Engineering an antibody Fv against an Hpt domain-containing protein

The target is an Hpt domain-containing protein from an unclassified Paracoccus.

Target sequence: MLDWGRIHELREEVGEDEFSLILDLFLDEVEGVVMRLAGREPARLASDLHFLVGCARNLGFRSFDRICVRSERLACNDRADEIRLDELIACYASSKRALFQGLQADQLGEGRWRA

Starting Fv, with each chain numbered sequentially: VH: QVQLQQSGAELVKPGASVKLSCKASGYNFLAYPLYWVKQRPGQGLEWIGEINFLTGEANFNEKFKSKATLTVDKSSSTAYMQLSSLTSEDSAVYYCTRDHPNSYWGQGTLVTVSA VL: DIQMTQSPASLSVSVGETVTITCRASENIGRYLAWYQQKQGKSPQLLVYAASNREDGVPSRFSGSGSGTQYSLKINSLQSEDFGSYYCQHEGDDSRTFGGGTKLEIK

The predicted pose of the binder on its target:
């Protein structure tokens, strides 16, 4: 689901304190696009999916990357009706939960270590 | 509103360097790469490279790898392009631009290399 | 490196005519192609993205088509404000190569 190697690399590149802020800002933008996909804007579908592929790769959202790539190919080949937007949205939500659960486990592990 | 505000015109001597700026405002710039484009007088558009605001990583057209250096300052939402070892071939208008889902272009910066 | 071959390089036409500009990619780029218009002294403006999708505010007389390696921009019933230069561009992850451009002039 997640590429934790990529996620850790990103955290090191931006710093721990900046990572949390940058992550929140980045996810706010991504969720805005995901909400737009739920609308009835087929003309923007391919462009929005292209954006989400880039975002998924930046964040290490491996499963979300895959479904966005597959969905983008369908949109670009006049097969947009085959795109499972419900699965794409669910995959994003699961990836986000897994990310924050993994980050929280690191903090809890550190806290238990000190307790 | 989205704006890409570029620095002012430059008159420089051959062999010198110049640093151009592009300040992004009115959108979440961390989610969108920024691209640089060259246009010599009376000629077409040439892609120079792109910079990832999130990671600071740059990707270049091979022609420009030794000519251009791309950097970002996240705190000021500003991207920079430094052009080195200037010759008359570098006299051009330089644009910064952000693509999809909507397209935005800076106003361009004229660089004139004159003895 | 993906090369974009655009034709014709220039075209003299009258208002009301239909114009087709073509762009050929050196390899399959799917639908990752944009069309830009640049009027003299101005920044380029996006007309079409993803080969066939018009940007907001672009008149319906502009249409993009194609996929794979062959792409076209068509201007139906040319208007006086349509004169200028037109560029195709590959919208790739590692390459955003422009075509050589087409200058559209009044006949």
């Amino acid at each position: 689901m997640l590429d934790w190697g990529r996620i850790h690399e990103l955290r090191e590149e931006v710093g721990e304190d900046e990572f949390s802020l940058i992550l929140d800002l980045f996810l706010d933008e991504v969720e805005g696009v995901v909400m737009r996909l739920a609308g009835r804007e087929p003309a923007r579908l391919a462009s929005d999916l292209h954006f989400l592929v880039g975002c998924a790769r930046n964040l290490g959202f491996r499963s979300f990357d895959r479904i966005c790539v597959r969905s983008e190919r369908l949109a670009c080949n006049d097969r947009a009706d085959e795109i499972r937007l419900d699965e794409l949205i669910a995959c994003y939500a699961s990836s986000k939960r897994a990310l924050f659960q993994g980050l929280q486990a690191d903090q809890l592990g550190e806290g238990r270590w000190r307790a | 509103q989205v704006q890409l505000q570029q620095s002012g015109a430059e008159l420089v001597k051959p062999g010198a360097s110049v640093k151009l700026s592009c300040k992004a405002s009115g959108y979440n710039f961390l989610a969108y790469p920024l691209y640089w484009v060259k246009q010599r007088p009376g000629q077409g558009l040439e892609w120079i490279g792109e910079i990832n605001f999130l990671t600071g990583e740059a990707n270049f057209n091979e022609k420009f790898k030794s000519k251009a250096t791309l950097t970002v300052d996240k705190s000021s939402s500003t991207a920079y392009m430094q052009l080195s070892s200037l010759t008359s071939e570098d006299s051009a208008v330089y644009y910064c631009t952000r693509d999809h889902p909507n397209s935005y272009w800076g106003q361009g910066t004229l660089v004139t290399v004159s003895a | 490196d993906i090369q974009m071959t655009q034709s014709p390089a220039s075209l003299s036409v009258s208002v009301g005519e239909t114009v087709t500009i073509t762009c050929r990619a050196s390899e399959n780029i799917g639908r990752y192609l944009a069309w830009y218009q640049q009027k003299q002294g101005k920044s380029p403006q996006l007309l079409v993205y993803a080969a066939s999708n018009r940007e907001d505010g672009v008149p319906s007389r502009f249409s993009g088509s194609g996929s794979g390696t062959q792409y076209s921009l068509k201007i139906n019933s040319l208007q006086s404000e349509d004169f200028g230069s037109y560029y195709c561009q590959h919208e790739g992850d590692d390459s955003r190569t422009f075509g050589g451009g087409t200058k559209l002039e009044i006949k």

The structures and binding effects described here, however plausible, are computed predictions and have not been measured.

Candidate 1. VH Leu30 to Arg, in CDR-H1, is in a word predicted to be worse. The leucine rests against target Ile22 and Leu25, whereas the arginine variant cannot be placed reliably on the target. A charged group is probably a poor partner for these two aliphatic side chains. The starting Fv remains the working design.

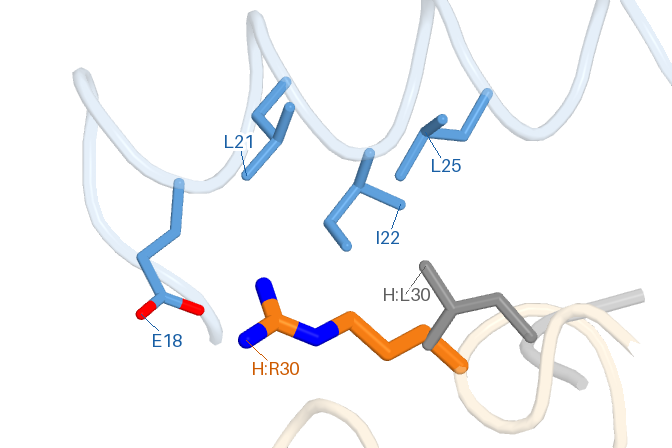
VH Leu30 to Arg near target Ile22 and Leu25, with the old side chain gray, the new one orange and target residues blue. In every panel, a dashed line is a polar contact in that particular model; the text counts only contacts that most of the models share.

Candidate 2. With VH Tyr32 to His, also in CDR-H1, the binder is predicted to hold the target less firmly. The tyrosine hydrogen-bonds to target Glu29 and lies against both Glu29 and Phe51. No dependable binding geometry emerges for histidine, whose shorter ring may be unable to serve both partners at once. The tyrosine stays.

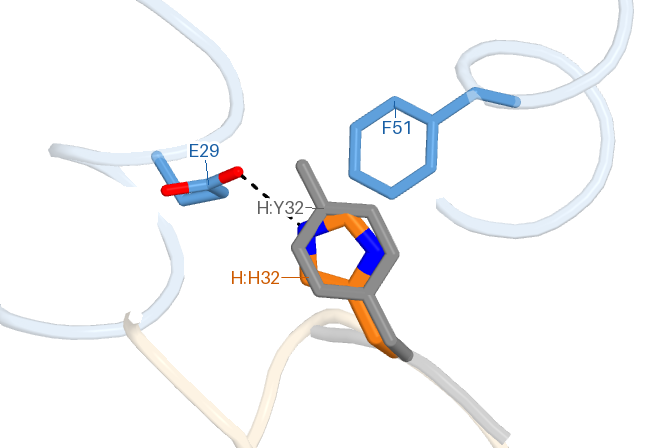
VH Tyr32 to His beside target Glu29 and Phe51.

Candidate 3. Against the working design, the VH Ala31 to Glu variant loses on predicted affinity. This CDR-H1 alanine sets its methyl group against target Phe26 and Glu29. The variant's placement is uncertain, but glutamate would bring extra bulk and a negative charge next to a target carboxylate, either of which could explain the loss. Alanine is retained.

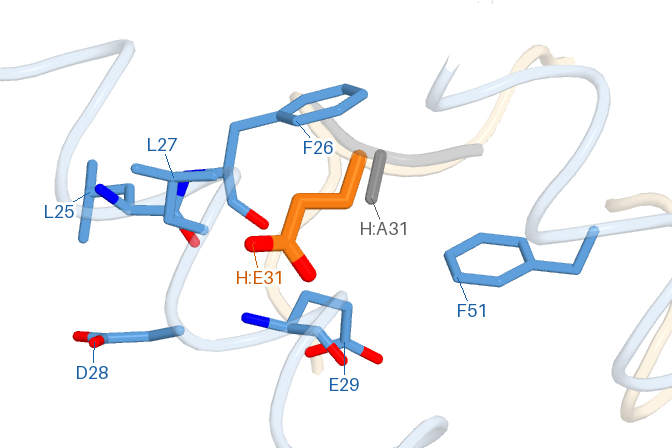
VH Ala31 to Glu, overlaid on the earlier design's pose, near target Phe26, Glu29 and Phe51.

Candidate 4. For VH Leu30 to Val, the one-word prediction is better. Leucine contacts target Ile22 and Leu25, while the shorter, branched valine contacts Leu25 and Phe26. Next door, VH Ala31 loses its contact with target Phe51. Valine may sit more comfortably on this hydrophobic surface in the present design, although the exchange of partners does not clearly explain a gain. This candidate becomes the working design.

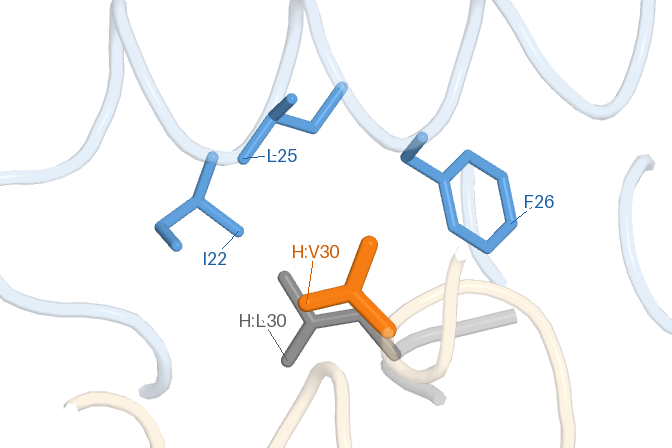
VH Leu30 to Val beside target Ile22, Leu25 and Phe26.

Candidate 5. With VH Val30 to Ile, VH Tyr32 to Ile and VL Tyr49 to His, the binder is expected to grip the target far less firmly. Beforehand, the two CDR-H1 residues cover target Leu25, Phe26, Glu29 and Phe51. VL Tyr49, a framework residue, lies against target Ala43 and Arg44 and hydrogen-bonds to the Ala43 backbone. The variant yields no trustworthy complex. Removing both hydrogen-bonding tyrosines is a plausible cause, but the effects cannot be separated, and all three mutations are dropped.

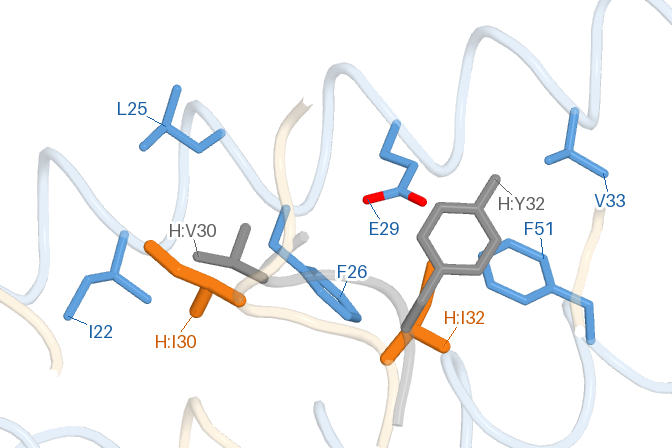
VH Val30 to Ile and VH Tyr32 to Ile near target Leu25, Phe26, Glu29 and Phe51.

Candidate 6. The VH Pro101 to Ile variant, altered in CDR-H3, trails the working design in computed affinity. The proline's backbone hydrogen-bonds to target Arg44, and the isoleucine's contacts cannot be assigned with confidence. Because proline restricts backbone rotation, it may hold the loop in a shape that suits the target. Proline is kept.

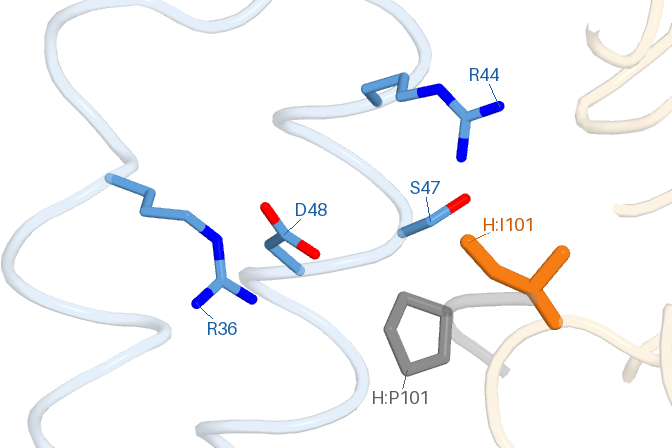
VH Pro101 to Ile near target Arg44, Ser47 and Asp48.

Candidate 7. Summed up briefly, the prediction for VH Leu54 to His is far worse. This CDR-H2 leucine nestles against target Leu10, Phe26 and Asn58. With histidine, the Fv finds no convincing position. A flat, polar ring is presumably a poor substitute for an aliphatic side chain at this largely hydrophobic site, and leucine remains.

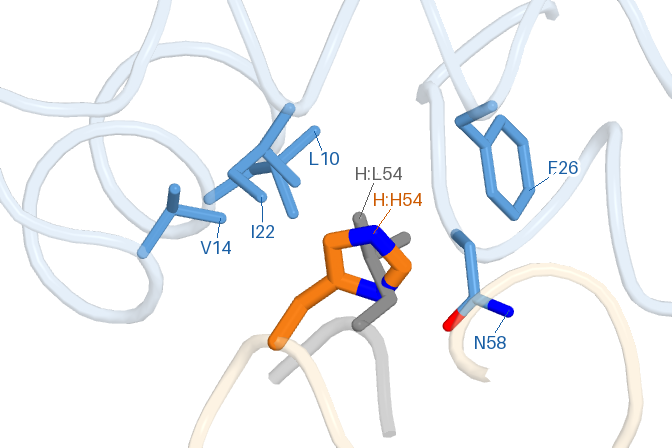
VH Leu54 to His, overlaid on the earlier design's pose, near target Leu10, Phe26 and Asn58.

Candidate 8. With VL Arg31 to Tyr, in CDR-L1, the modelled hold on the target weakens. The arginine leans on target Cys76, and the tyrosine variant's binding mode is unresolved. A flexible side chain may fit here more easily than a rigid ring, but the contacts offer little explanation. The working design is unchanged.

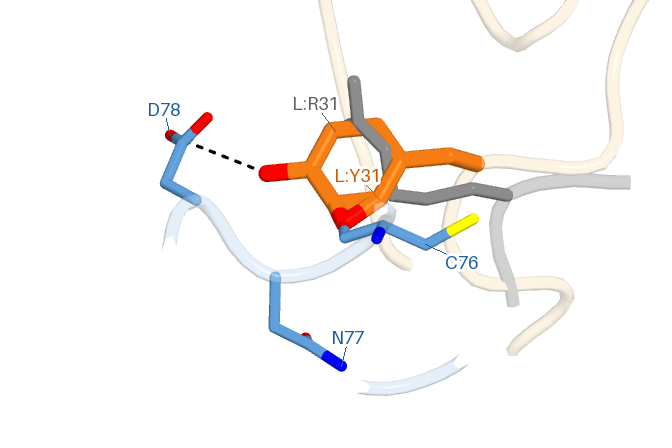
VL Arg31 to Tyr near target Cys76, Asn77 and Asp78.

Candidate 9. Against the working design, the VH Ala31 to Phe variant loses heavily on predicted affinity. Alanine sits against target Phe26 and Glu29, and no reliable arrangement is found for phenylalanine. Since an acidic and an aromatic replacement both fare badly, the simplest inference is that this position has little room. Alanine again stays.

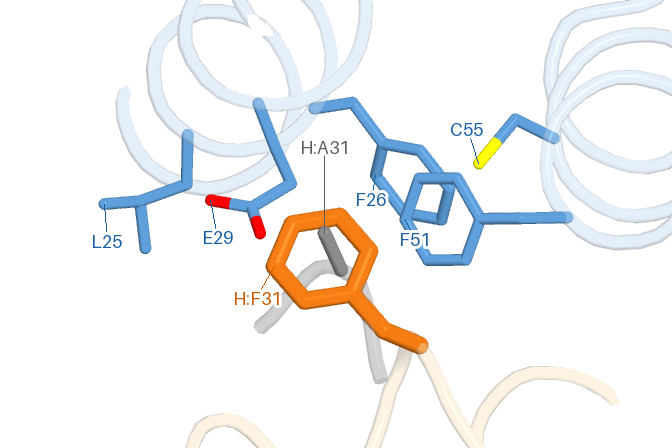
VH Ala31 to Phe near target Phe26, Glu29 and Phe51.

Candidate 10. In a word, the computed result of VH Asn28 to Ser is worse. This CDR-H1 asparagine hydrogen-bonds to the backbone of target Leu25 and rests against Glu29. The serine complex is too uncertain to interpret. Serine can also form hydrogen bonds, but it may be too short to make this one, and the mutation is discarded.

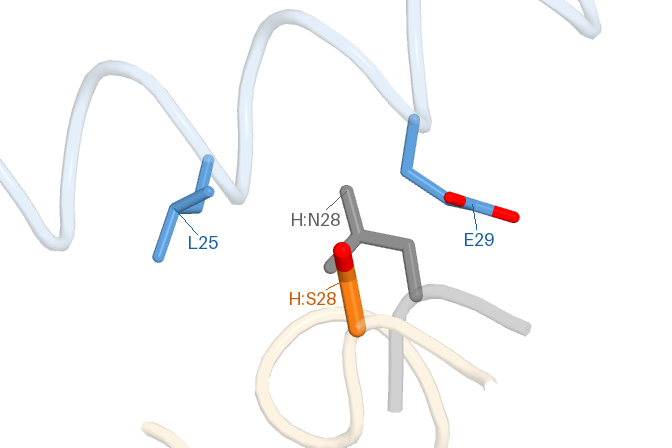
VH Asn28 to Ser beside target Leu25 and Glu29.

Candidate 11. With VH Thr55 to Tyr, in CDR-H2, the binder is predicted to hold the target much less firmly. Threonine only grazes target Arg6, Leu10, Glu13 and Asn58, and the variant has no well-defined position on the target. Light contact need not mean spare room, and a large ring may crowd these neighbors. Threonine is retained.

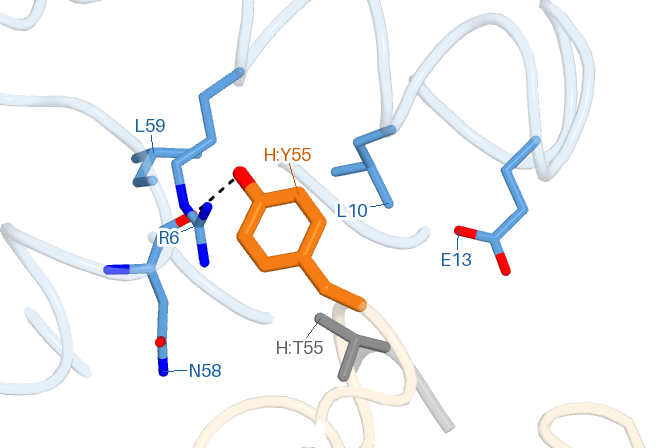
VH Thr55 to Tyr near target Arg6, Leu10, Glu13 and Asn58.

Candidate 12. A variant combining VH Asn28 to Trp, VL Tyr32 to Phe and VL Asp56 to Leu falls far behind the working design in predicted affinity. VH Asn28 hydrogen-bonds to the target Leu25 backbone, VL Tyr32 in CDR-L1 hydrogen-bonds to target Glu72, and VL Asp56 in CDR-L2 forms a salt bridge with target Arg44. The new contacts cannot be established. Each mutation replaces or removes a polar group that engages the target, so none can be blamed alone, and none is carried forward.

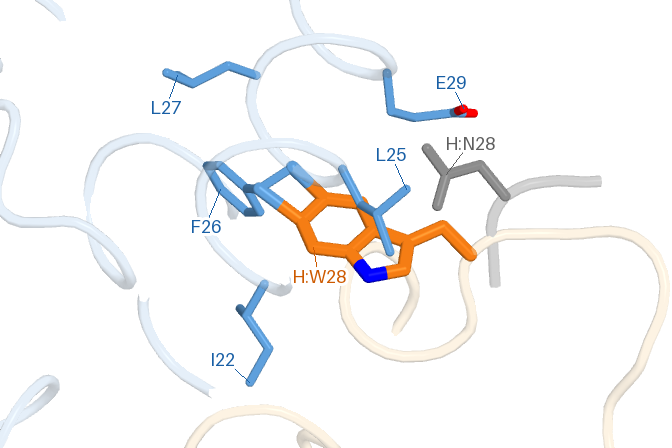
VH Asn28 to Trp near target Leu25, Phe26 and Glu29.

Candidate 13. Taken together, VL Asn53 to Ser, VL Arg54 to Leu and VL Asp93 to Tyr are predicted to be, in a word, better. In CDR-L2, position 53 only brushes target Ala43 before and after, and position 54 makes no lasting target contact in either form. In CDR-L3, Asp93 scarcely reaches target His50 and Arg57, whereas tyrosine lies against target His50 and Val53 and hydrogen-bonds to Glu72. Elsewhere, VH Thr55 gains contact with target Asn58, and VH Asn102 loses its hydrogen bond to target Arg44. The tyrosine's new contacts are suggestive, but this comparison cannot apportion credit. All three mutations enter the working design.

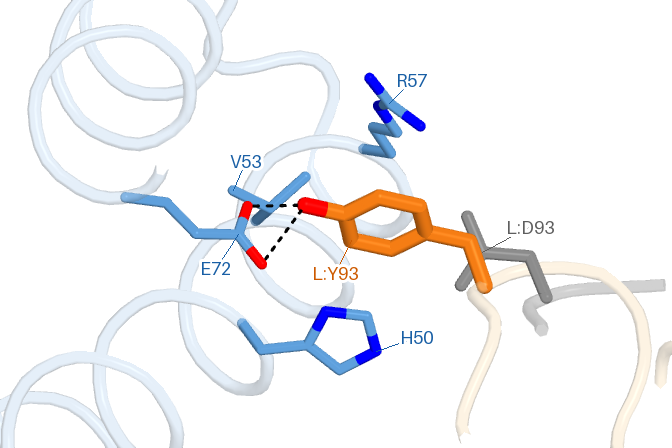
VL Asp93 to Tyr near target His50, Val53, Arg57 and Glu72.

Candidate 14. With VL Tyr32 to Arg, in CDR-L1, the binder is predicted to hold the target far more firmly. The tyrosine contacts target His50, Glu72 and Cys76 and hydrogen-bonds to Glu72, yet the arginine merely skims His50 and Glu72. The new interactions lie elsewhere. VH His100 in CDR-H3 trades a hydrogen bond to target Asp48 for one to Ser47 and settles against target His50, while VL Arg31 gains a hydrogen bond to the target Cys76 backbone. VH Thr55 loses its contact with target Asn58. Arginine may let the neighboring loops seat better, and its charge may complement target Glu72, although no steady salt bridge appears. The mutation is carried forward.

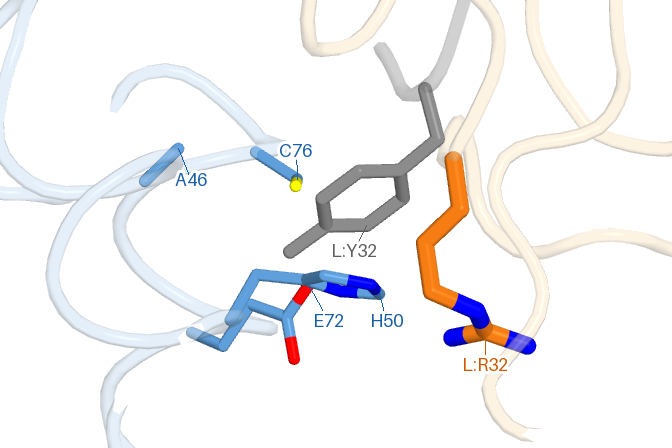
VL Tyr32 to Arg near target His50, Glu72 and Cys76.

Candidate 15. Against the working design, the VL Tyr93 to Ser variant loses by a wide margin on computed affinity. Tyrosine lies against target His50, Val53 and Glu72 and hydrogen-bonds to Glu72, whereas serine makes no persistent contact. VH His100 also loses its packing against target His50, and a new salt bridge from VL Arg32 to target Glu72 does not compensate. This single mutation shows that the tyrosine matters in the modelled complex, probably because its ring both covers the surface and carries the hydroxyl within bonding range. Tyrosine stays.

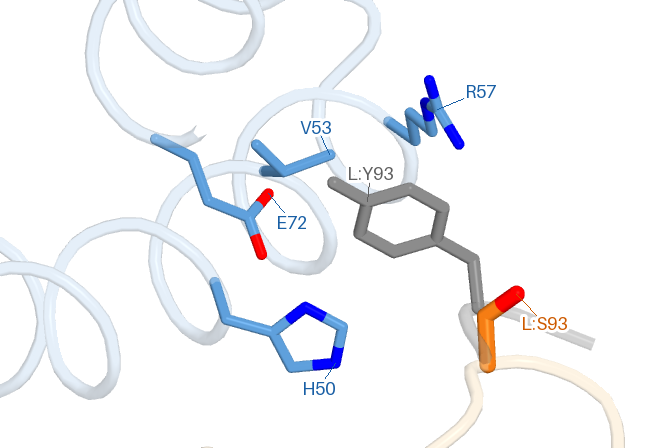
VL Tyr93 to Ser near target His50, Val53 and Glu72.

Candidate 16. One word describes the predicted effect of VH Asn102 to Tyr: neutral. This CDR-H3 asparagine now has no regular partner on the target, while tyrosine rests against target Arg44. The VH Pro101 backbone gains a hydrogen bond to that same arginine, VL Arg32 forms a salt bridge with target Glu72, and VL Tyr49 gains packing against target Ala43. Added contacts need not improve a design, and these do not reveal what offsets them. The working design keeps asparagine.

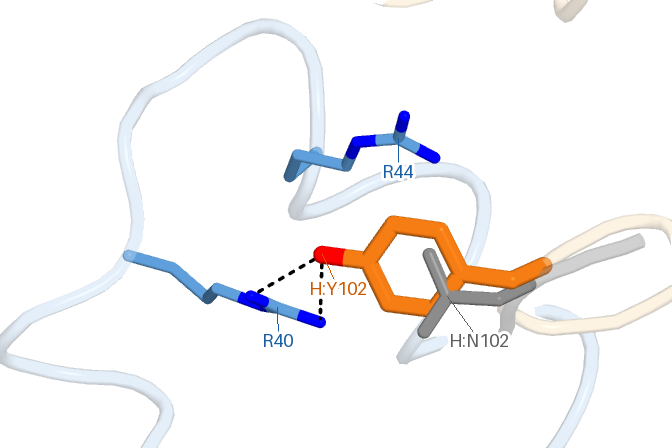
VH Asn102 to Tyr near target Arg40 and Arg44.

Candidate 17. With VH Asn28 to His, the binder is expected to hold the target less firmly. Histidine preserves the contact with target Glu29 but lacks asparagine's hydrogen bond to the target Leu25 backbone. Elsewhere, VH Pro101 gains a backbone hydrogen bond to target Arg44, and VH Glu57 no longer rests against target Glu13. Together with the serine result, this suggests that the amide's reach and geometry suit the site. Asparagine remains.

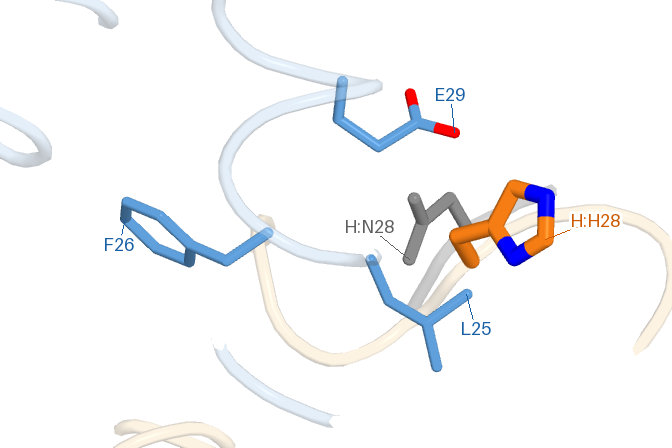
VH Asn28 to His near target Leu25, Phe26 and Glu29.

Candidate 18. Against the working design, the VH Val30 to Leu variant roughly ties on predicted affinity. Restoring the original residue shifts its contacts from target Leu25 and Phe26 back to Ile22 and Leu25, and VH His100 now leans on target Asp48 instead of His50. Valine's earlier advantage therefore seems to depend on the rest of the interface, and either aliphatic residue serves here. Valine is kept.

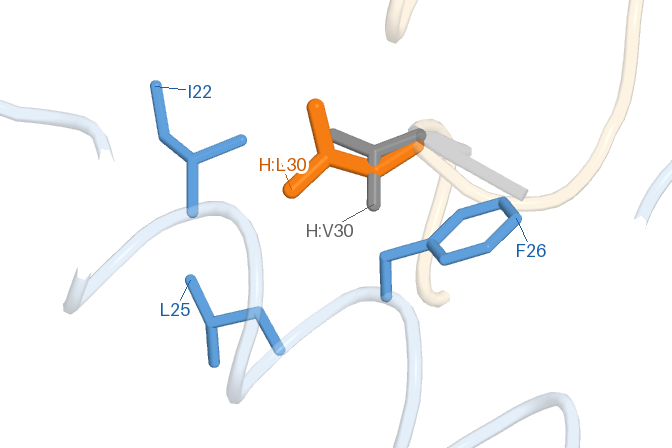
VH Val30 to Leu beside target Ile22, Leu25 and Phe26.

The best design overall is candidate 14, which carries VH Leu30 to Val, VL Tyr32 to Arg, VL Asn53 to Ser, VL Arg54 to Leu and VL Asp93 to Tyr. It is predicted to bind far better than the starting Fv, and its interface is modelled with moderate confidence.

Final sequence: VH: QVQLQQSGAELVKPGASVKLSCKASGYNFVAYPLYWVKQRPGQGLEWIGEINFLTGEANFNEKFKSKATLTVDKSSSTAYMQLSSLTSEDSAVYYCTRDHPNSYWGQGTLVTVSA VL: DIQMTQSPASLSVSVGETVTITCRASENIGRRLAWYQQKQGKSPQLLVYAASSLEDGVPSRFSGSGSGTQYSLKINSLQSEDFGSYYCQHEGYDSRTFGGGTKLEIK

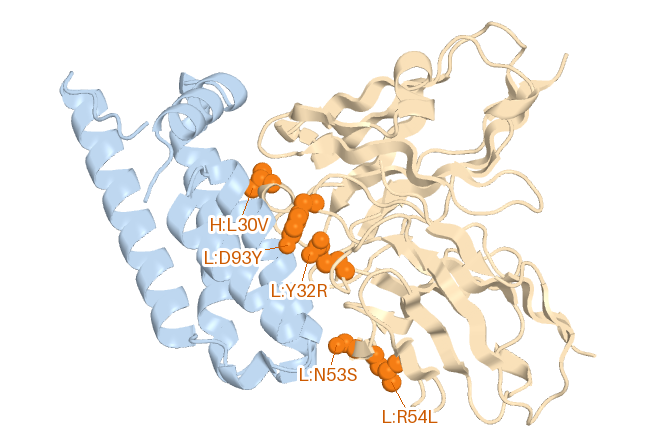
The whole final complex, with the target pale blue, the binder pale orange and side chains that differ from the start as orange spheres.

Around target Leu10, Leu25, Phe26, Glu29 and Phe51, the predictions favor a close fit from VH: a small residue at 31, valine or leucine at 30, and leucine at 54, with Asn28 and Tyr32 supplying hydrogen bonds. They disfavor arginine at VH 30, histidine at VH 28, 32 or 54, and added bulk at VH 31 or 55.

Around target Arg44 and Ser47, they favor keeping VH Pro101. The best model also has hydrogen bonds from VH His100 and VL Tyr49 and a salt bridge from VL Asp56, although none of these is tested alone. Near target His50, Val53, Glu72 and Cys76, they favor a hydrogen-bonding aromatic, tyrosine, at VL 93, and arginine over tyrosine at both VL 31 and VL 32. Throughout, the predictions favor side chains that suit the interface as a whole, which are not always those that touch the target most.